# Tuning a nanobody against beta-glucosidase 20

A helical tyrosine is the landmark of this site on isoform 2 of beta-glucosidase 20, a eukaryotic protein. Around it lie leucine, valine and phenylalanine side chains, with a few charged residues nearby. The binder is a 126-residue nanobody, numbered sequentially rather than by an antibody scheme. All structures and binding effects here come from computation, not from the bench.

Target sequence: MAQGCYDTGILPPNHCSYPFGNNCTGGNSTVEPYLFIHHNLLAHASAVRLYREKYQVAQKGIIGINMYSLWFYPLTDSAEDIGATERAKQFMYGWILHPLVFGDYPETIKKVVGSRLPFFSNHESELVTNAFDFIGLNHYSSVYTSNNNNVVKAPLQDLTADIATLFRGSKFVQICFYCVFF

Starting nanobody: EVQLVESGGGLVQPGGSLRLSCAASGRISDSYNPAWFRQAPGQEREFVAGILSIIDFSLYADSVRGRFTNSRDNSKNTLYLQMNSLRAEDTAVYYCAAIQDPSLKGILKPKGYQYWGQGTLVTVSS

Predicted complex (target, then binder):
């Protein structure tokens, strides 16, 4: 969602910026994917706190968050591809789970993204920590993962460049493609 | 019934490395999330590192992130903790544990972990 909607701009609202996307309706590919996830986490956490405070005792329900998942295999046994696989896991899983468990983003993402990554204030960190009663996982696909050796260090960096990883699809790629059309 | 046995503890100088092993005996299902906890004298057990088995994803406490690496070898039914750049504050008894609850809700808390090893002492001292 963050990449398609706010980096490459191929999904509505089609946000992107030059040179990272074409036919952009607006946006900034260097920061908006990170702002999107940050605000989504805070909005979810606020809904959880509201539910727990006002409704959960009477309704005796549970509230959680859903997460898309891919299974990552290194394309080769090289250190570069193994490292790219771990980086991909951090951007797929750690980006959402680490704030929910620890109240902050993973160090791997902080190092790569730097000042483009939003931070959690002390209040916001308390808000997002444990903001779930369960976590749902939707497994879409398995992918082979290799290091992107062609990423040029430039003044502007987007989410795709920050991940610096290439993916080779599997039979479940059609499920992700289907989601793009609907 | 699952039994967990830790090994690899010992005395090491600051900046040194140790690798802890946790051998599991008995039946382990893929629904168990293995973890390492530690307990320094006079302190409560604290989470060090864990693996979410369903997605093969490791979580680390802030105090050890970047220095410790959690892994497992399913063929040997063994969990590992590679500890690098050790400091005096890493001195503790290290415990291997497993929880049969795929939610993240209890992964950081020792309460709810169903299986525990006996512990292995790590001392970091010059």
């Amino acid at each position: 969602m963050a990449q398609g909607c706010y980096d490459t701009g191929i999904l509505p609202p089609n946000h992107c910026s030059y040179p990272f996307g074409n036919n952009c309706t607006g946006g900034n590919s260097t920061v908006e994917p990170y702002l999107f996830i940050h605000h989504n986490l805070l909005a979810h956490a606020s809904a959880v706190r509201l539910y727990r405070e006002k409704y959960q005792v009477a309704q005796k329900g549970i509230i959680g968050i859903n997460m898309y998942s891919l299974w990552f295999y290194p394309l080769t046994d090289s250190a570069e591809d193994i490292g790219a696989t771990e980086r991909a896991k951090q951007f797929m899983y750690g980006w959402i789970l680490h704030p929910l468990v620890f109240g902050d983003y993973p160090e791997t993402i902080k190092k790569v993204v730097g000042s483009r990554l939003p931070f959690f204030s002390n209040h916001e960190s308390e808000l997002v920590t444990n903001a779930f009663d369960f976590i749902g996982l939707n497994h879409y696909s398995s992918v082979y993962t290799s290091n992107n050796n062609n990423v040029v260090k430039a003044p502007l960096q987007d989410l795709t460049a920050d991940i610096a990883t290439l993916f080779r699809g599997s039979k479940f790629v059609q499920i992700c493609f289907y989601c793009v059309f609907f | 019934e699952v039994q967990l046995v830790e090994s690899g503890g010992g005395l090491v100088q600051p900046g040194g490395s140790l690798r802890l092993s946790c051998a599991a005996s008995g039946r382990i299902s893929d629904s168990y999330n293995p973890a390492w906890f530690r307990q320094a004298p006079g302190q409560e057990r604290e989470f060090v590192a864990g693996i979410l088995s369903i997605i093969d994803f490791s979580l680390y406490a802030d105090s050890v992130r970047g220095r410790f690496t959690n892994s497992r070898d399913n063929s040997k039914n063994t969990l590992y903790l590679q500890m690098n750049s050790l400091r005096a504050e890493d001195t503790a008894v290290y415990y291997c544990a497993a929880i049969q609850d795929p939610s993240l809700k209890g992964i950081l808390k020792p309460k709810g972990y169903q299986y525990w090893g006996q512990g292995t002492l790590v001392t970091v001292s010059s």

At the start, the nanobody's CDR2 lies along a target helix, with Ile55 against that tyrosine, Tyr93, and Asp56 forming a salt bridge to Lys89. In CDR3, Leu104 and Leu108 meet hydrophobic residues, while Lys105 pairs with target Asp133. Each variant adds one mutation to the working design, meaning the best so far, and is compared with it.

## Ile55Leu

Following Ile55Leu in CDR2, the complex is predicted to be more stable. Isoleucine touches target Tyr93. Leucine keeps that contact and reaches target Leu137, which the neighboring binder residue Ile54 now also meets. The two side chains are the same size, so the gain probably comes from shape, since leucine branches farther from the backbone. This becomes the working design.

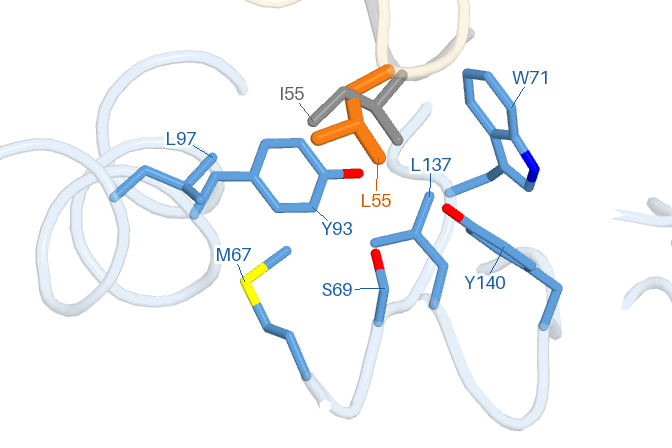
Ile55Leu near target Tyr93 and Leu137, with the old side chain gray, the new one orange and target residues blue. In every panel, a dashed line is a polar contact in that particular model; the text follows the consensus of the predictions, so the two can differ.

## Phe57Tyr

The computed effect of Phe57Tyr on binding is about neutral. This CDR2 phenylalanine rests against Lys89, Gln90, Tyr93 and Gly94 of the target helix, where the glycine presumably leaves room for a ring. Tyrosine keeps all of these, touches Leu97 and hydrogen-bonds to Gln90. The new bond may only repay the cost of taking a hydroxyl out of water. Phe57 stays.

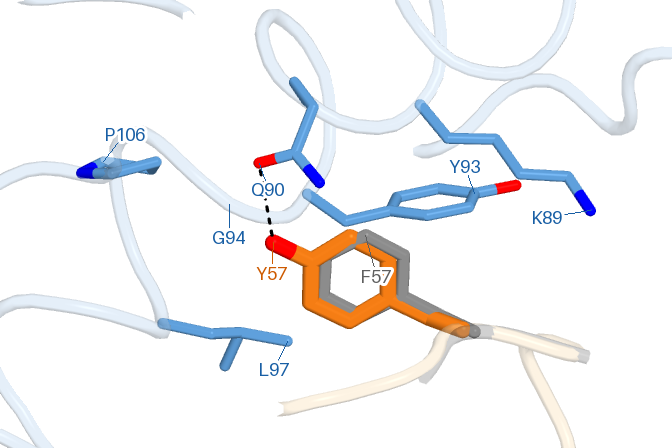
Phe57Tyr with target Lys89, Gln90, Tyr93, Gly94 and Leu97.

## Leu55Tyr

With Leu55Tyr, interaction with the target is expected to be strongly disfavored. Leucine contacts target Tyr93 and Leu137, but the tyrosine variant cannot be placed reliably, so its contacts are unknown. A long, rigid ring with a polar tip may not fit the space that suits leucine. The working design keeps Leu55.

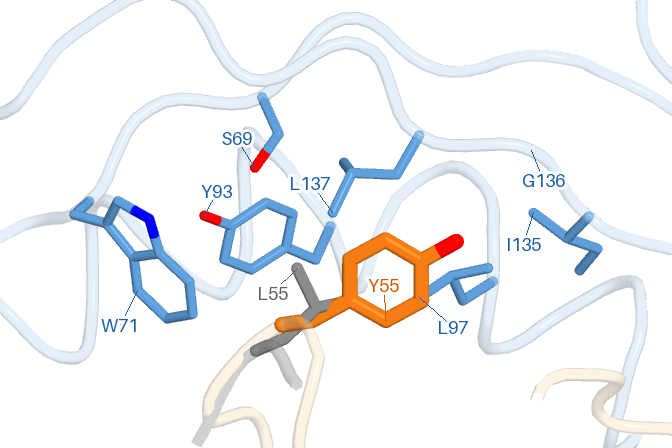
Leu55Tyr with target Trp71, Tyr93, Leu97 and Leu137.

## Phe57Leu

After Phe57Leu, the modelled complex is far less stable. The phenylalanine's contacts along the target helix give way to an uncertain binding arrangement. Since tyrosine is tolerated and leucine is not, hydrophobicity alone seems insufficient, and the broad, flat ring probably matters. The mutation is dropped.

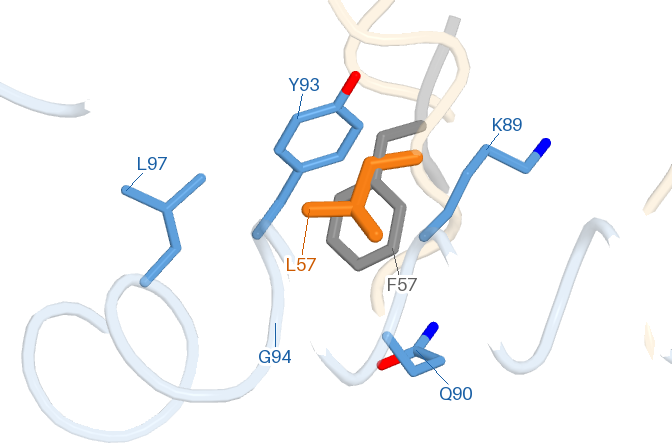
Phe57Leu with target Lys89, Gln90, Tyr93 and Gly94.

## Leu52Tyr

The predicted effect of Leu52Tyr on binding is severely detrimental. Leu52 in CDR2 only grazes target Leu97, yet with tyrosine no dependable complex emerges. Losing such a light contact hardly explains this. The larger ring may crowd the interface or disturb the loop carrying binder residues 55 and 57. Leu52 is retained.

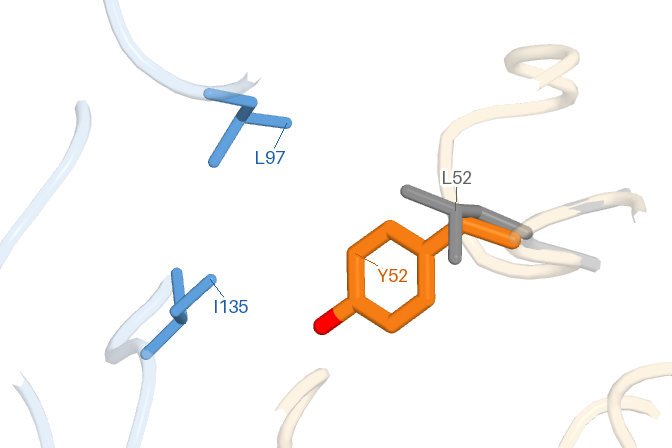
Leu52Tyr with target Leu97 and Ile135.

## Leu52Asp

Under the Leu52Asp variant, binding is predicted to be heavily disfavored. A marginal contact with target Leu97 is again replaced by an unresolved orientation. Aspartate is small, so bulk is an unlikely cause this time. More plausibly, a charge is costly so close to hydrophobic surface. The working design is unchanged.

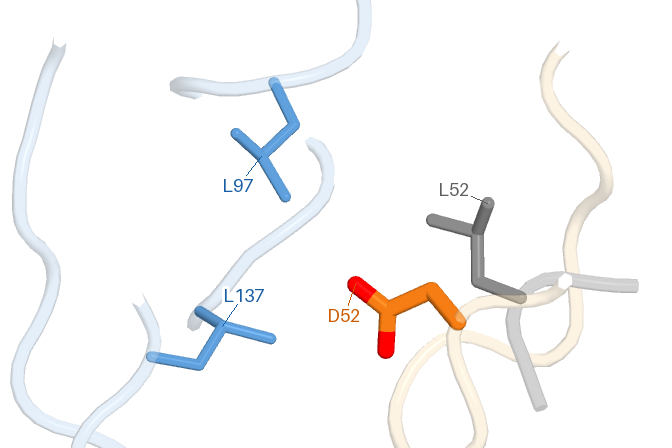
Leu52Asp with target Leu97 and Leu137.

## Lys111Glu

Following Lys111Glu in CDR3, the computed complex is about equally stable. Neither side chain makes lasting contact with the target, which probably explains why a charge reversal passes. Elsewhere, binder Ile54 picks up target Tyr178, binder Ser103 and Lys105 pick up Phe182, and binder Leu104 loses Leu97. These shifts bring no net benefit, and Lys111 stays.

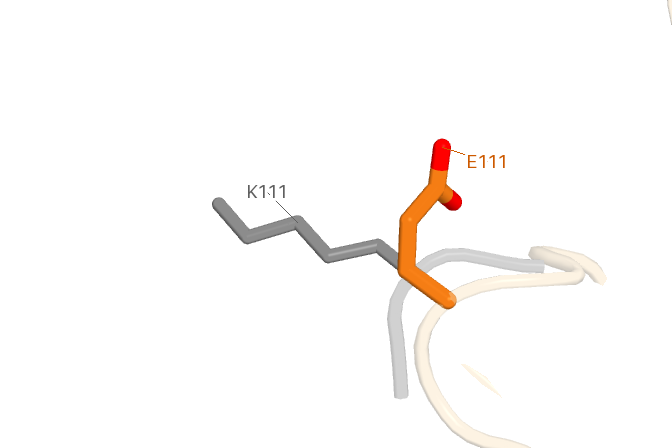
Lys111Glu, with no target residue close enough to be drawn.

## Leu52Val

The effect of Leu52Val on predicted binding is roughly neutral. Valine gives up leucine's faint touch on target Leu97 and makes no persistent contact of its own. Taken with the tyrosine and aspartate results, this suggests that position 52 needs a modest, nonpolar side chain more than any particular contact. Leu52 remains.

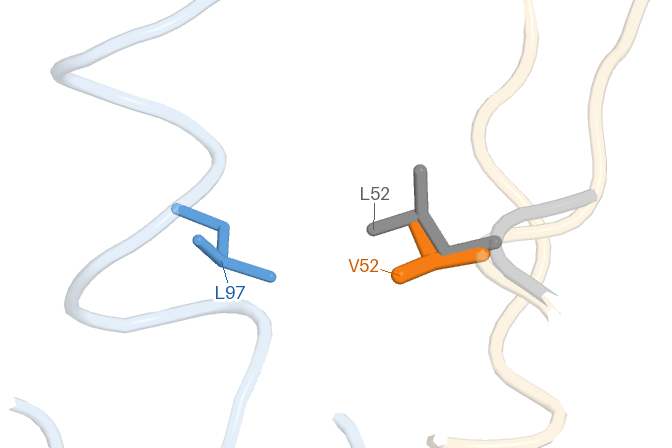
Leu52Val beside target Leu97.

## Leu59Glu

With Leu59Glu in CDR2, the modelled interaction is strongly disfavored. Leucine covers target Val101 and Phe102, whereas the glutamate variant has no trustworthy placement. Those two target side chains offer nothing to pair with a carboxylate, so the mutation likely trades hydrophobic contact for an unsatisfied charge. It is not carried forward.

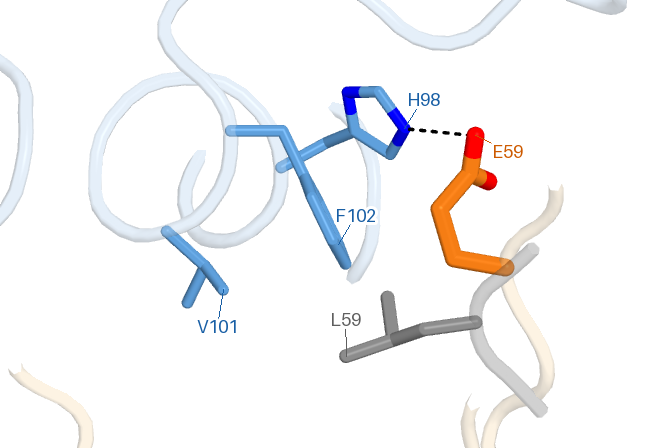
Leu59Glu with target His98, Val101 and Phe102.

## Leu104Phe

After Leu104Phe in CDR3, predicted stability is about the same. Leucine touches target Leu97, Phe132 and Ile135, while phenylalanine keeps only Ile135. The larger hydrophobic surface may make up for having fewer partners, though the contacts alone do not establish that. The working design keeps Leu104.

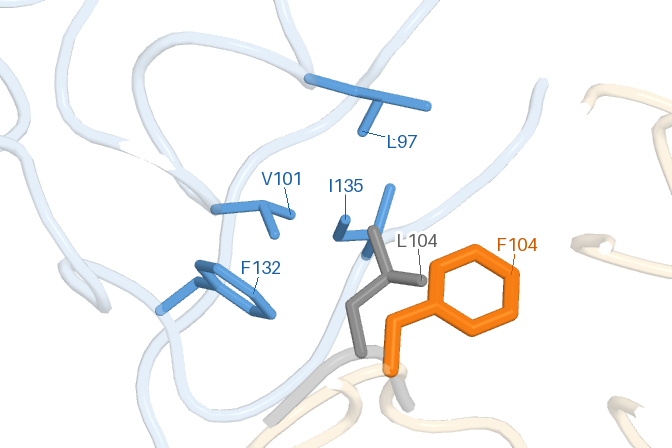
Leu104Phe with target Leu97, Val101, Phe132 and Ile135.

## Asp101Ser

The computed effect of Asp101Ser on binding is favorable. Neither residue at this CDR3 position holds a contact with the target, so the benefit appears indirect. Binder Leu55 and Pro102 gain contact with target Phe181, and framework Arg65 hydrogen-bonds to target His98. Meanwhile, binder Ile54 loses Leu137 and binder Leu104 loses Leu97. Removing the charge may let the loops settle against the target's hydrophobic tail. Ser101 joins Leu55 in the working design.

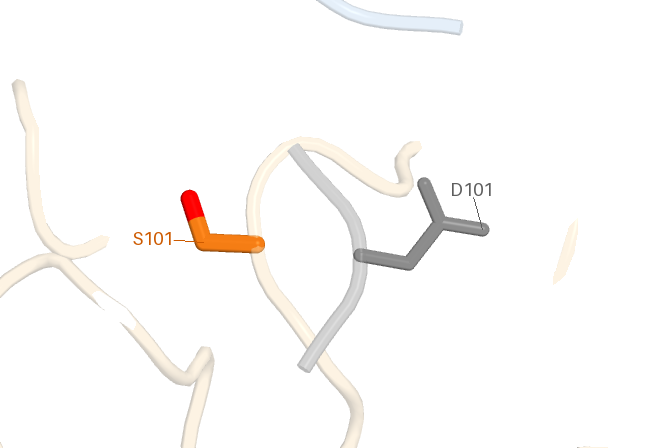
Asp101Ser, with the old binder laid onto the new pose and no target residue near enough to draw.

## Pro102Thr

Under the Pro102Thr variant, interaction with the target is predicted to be favored. This CDR3 proline touches target Val180 and Phe181 and shares a backbone hydrogen bond with Phe182. Threonine keeps only the hydrogen bond. Binder Leu52 gains Phe181, but binder Arg65 loses its bond to His98 and binder Lys105 stops packing against Phe182.

These contacts do not readily explain the improvement. One possibility is that removing proline's ring lets the backbone align better with the target's tail. Thr102 is carried forward.

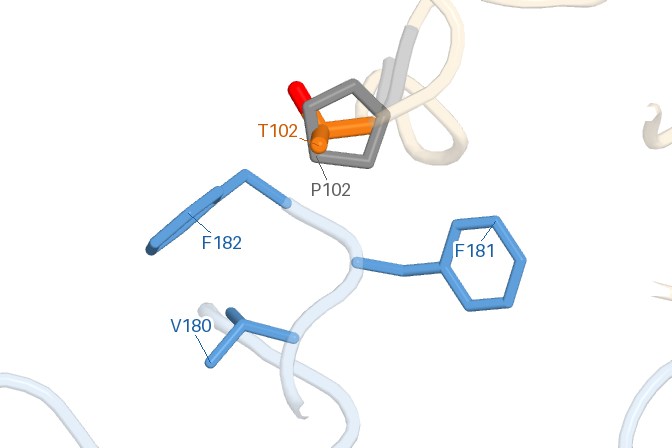
Pro102Thr with target Val180, Phe181 and Phe182.

## Phe57His

Following Phe57His, the complex is expected to be much less stable. Phenylalanine still spans target Lys89, Gln90, Tyr93 and Gly94, but the histidine variant cannot be positioned with confidence. Histidine is aromatic, though smaller and more polar, which suggests that this helix face needs the larger hydrophobic ring shared by phenylalanine and tyrosine. Phe57 stays.

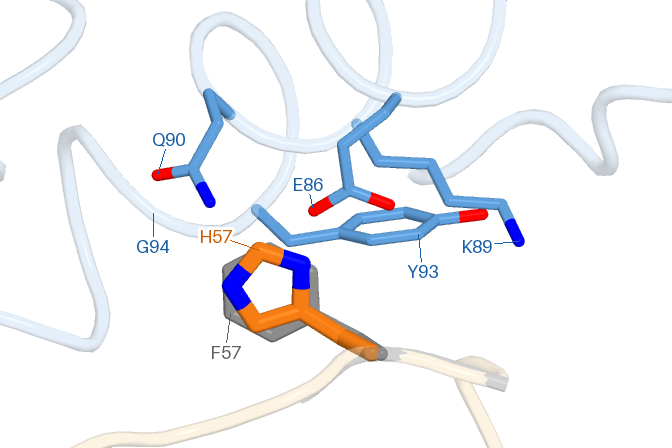
Phe57His laid onto the earlier design's pose, with target Lys89, Gln90, Tyr93 and Gly94.

## Phe57Ser

The modelled effect of Phe57Ser on binding is highly detrimental. Serine removes the ring that lies against the target helix, and no reliable arrangement results. It has a hydroxyl, as tyrosine does, but presumably too little surface to cover this patch. The working design is unchanged.

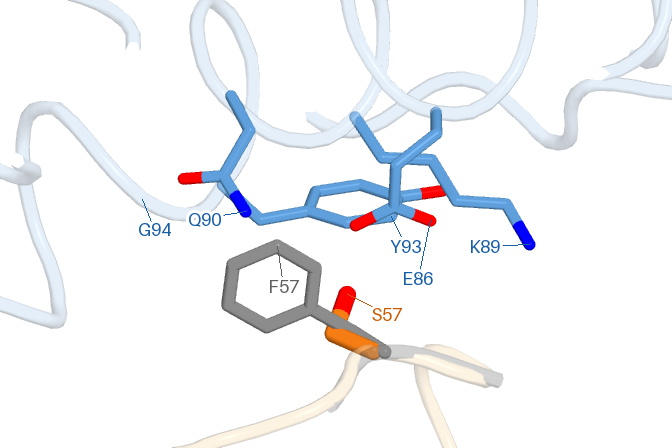
Phe57Ser laid onto the earlier design's pose, with target Lys89, Gln90, Tyr93 and Gly94.

## Lys105Arg

With Lys105Arg in CDR3, predicted binding is essentially unaffected. Both side chains form a salt bridge to target Asp133, rest against Phe132 and hydrogen-bond to its backbone, while sitting near the like charge of target Arg52. The backbone bond to Phe182 also survives.

Arginine adds packing against Phe182, and binder Leu55 regains Leu137, but binder Leu52 loses Phe181. Either positive residue appears to do the same job, and Lys105 remains.

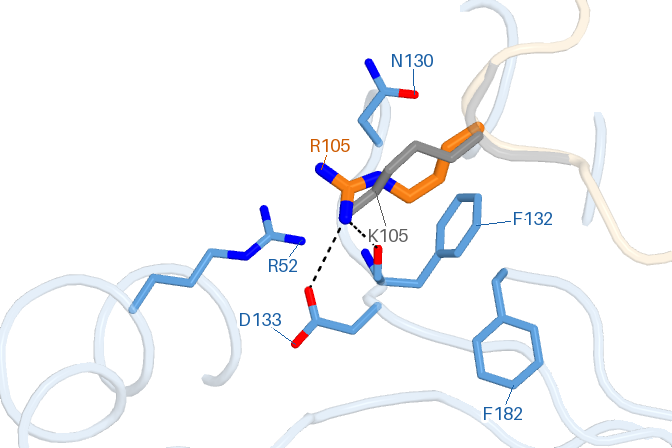
Lys105Arg with target Arg52, Phe132, Asp133 and Phe182.

## Leu55Val

After Leu55Val, the computed complex is far less stable. Leucine touches target Tyr93 and Phe181, but the shorter valine reaches only Tyr93. Binder Leu52 and Ile54 lose Phe181 too, and binder Thr102 loses its backbone bond to Phe182. Regained contacts between binder Ile54 and Leu137, and between binder Arg65 and His98, do not compensate. Leucine's reach seems to help hold the target's tail against both loops, so Leu55 stays.

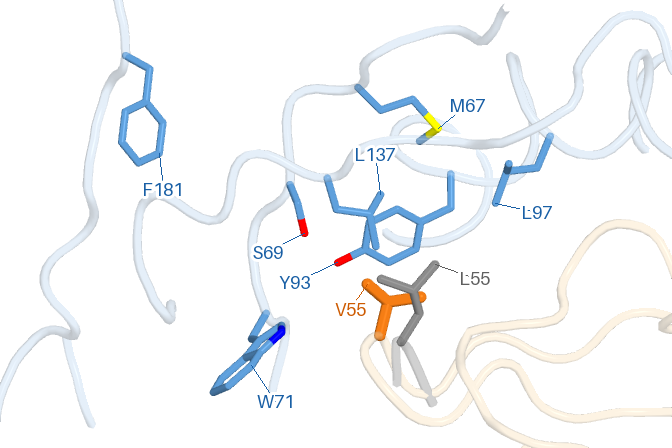
Leu55Val with target Tyr93, Leu137 and Phe181.

## The resulting design

The best design overall carries Ile55Leu, Asp101Ser and Pro102Thr. It is predicted to bind far better than the starting nanobody, and its interface is modelled with confidence.

Final sequence: EVQLVESGGGLVQPGGSLRLSCAASGRISDSYNPAWFRQAPGQEREFVAGILSILDFSLYADSVRGRFTNSRDNSKNTLYLQMNSLRAEDTAVYYCAAIQSTSLKGILKPKGYQYWGQGTLVTVSS

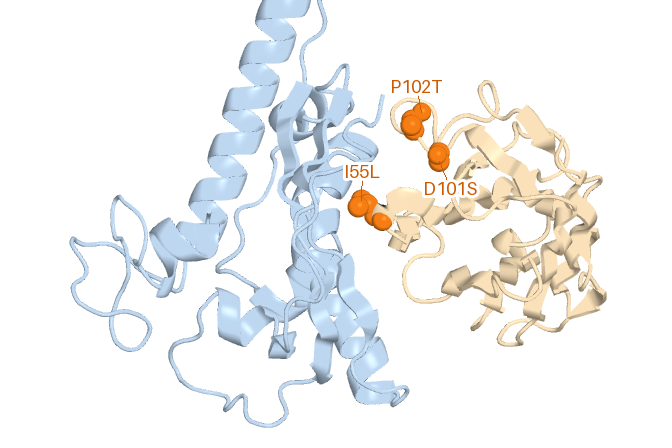
The final complex, with the target pale blue, the binder pale orange and side chains that differ from the start as orange spheres.

## What this target wants from a binder

The predictions favor a closely fitted, hydrophobic CDR2. Position 57 wants phenylalanine or tyrosine against the helix around target Tyr93 and Gly94, and does poorly with leucine, histidine or serine. Position 55 prefers leucine, bridging target Tyr93 and Phe181, with isoleucine behind it and tyrosine and valine far worse. Position 52 accepts leucine or valine but not tyrosine or aspartate. Position 59 favors leucine over glutamate beside target Phe102.

In CDR3, the models prefer serine to aspartate at 101 and threonine to proline at 102. Binder residues 102, 104 and 105 make backbone hydrogen bonds to target Phe182, although that residue ends the modelled chain and might behave differently in a longer protein. Position 104 takes leucine or phenylalanine, and 105 takes lysine or arginine opposite target Asp133. The salt bridge from binder Asp56 to target Lys89 and the packing of binder Leu108 against Val101 and Phe102 are still present at the end, but neither is tested.

Overall, the predictions favor keeping the large ring at 57, matching aliphatic side chains to the available space, and avoiding acidic residues against the target's hydrophobic surface.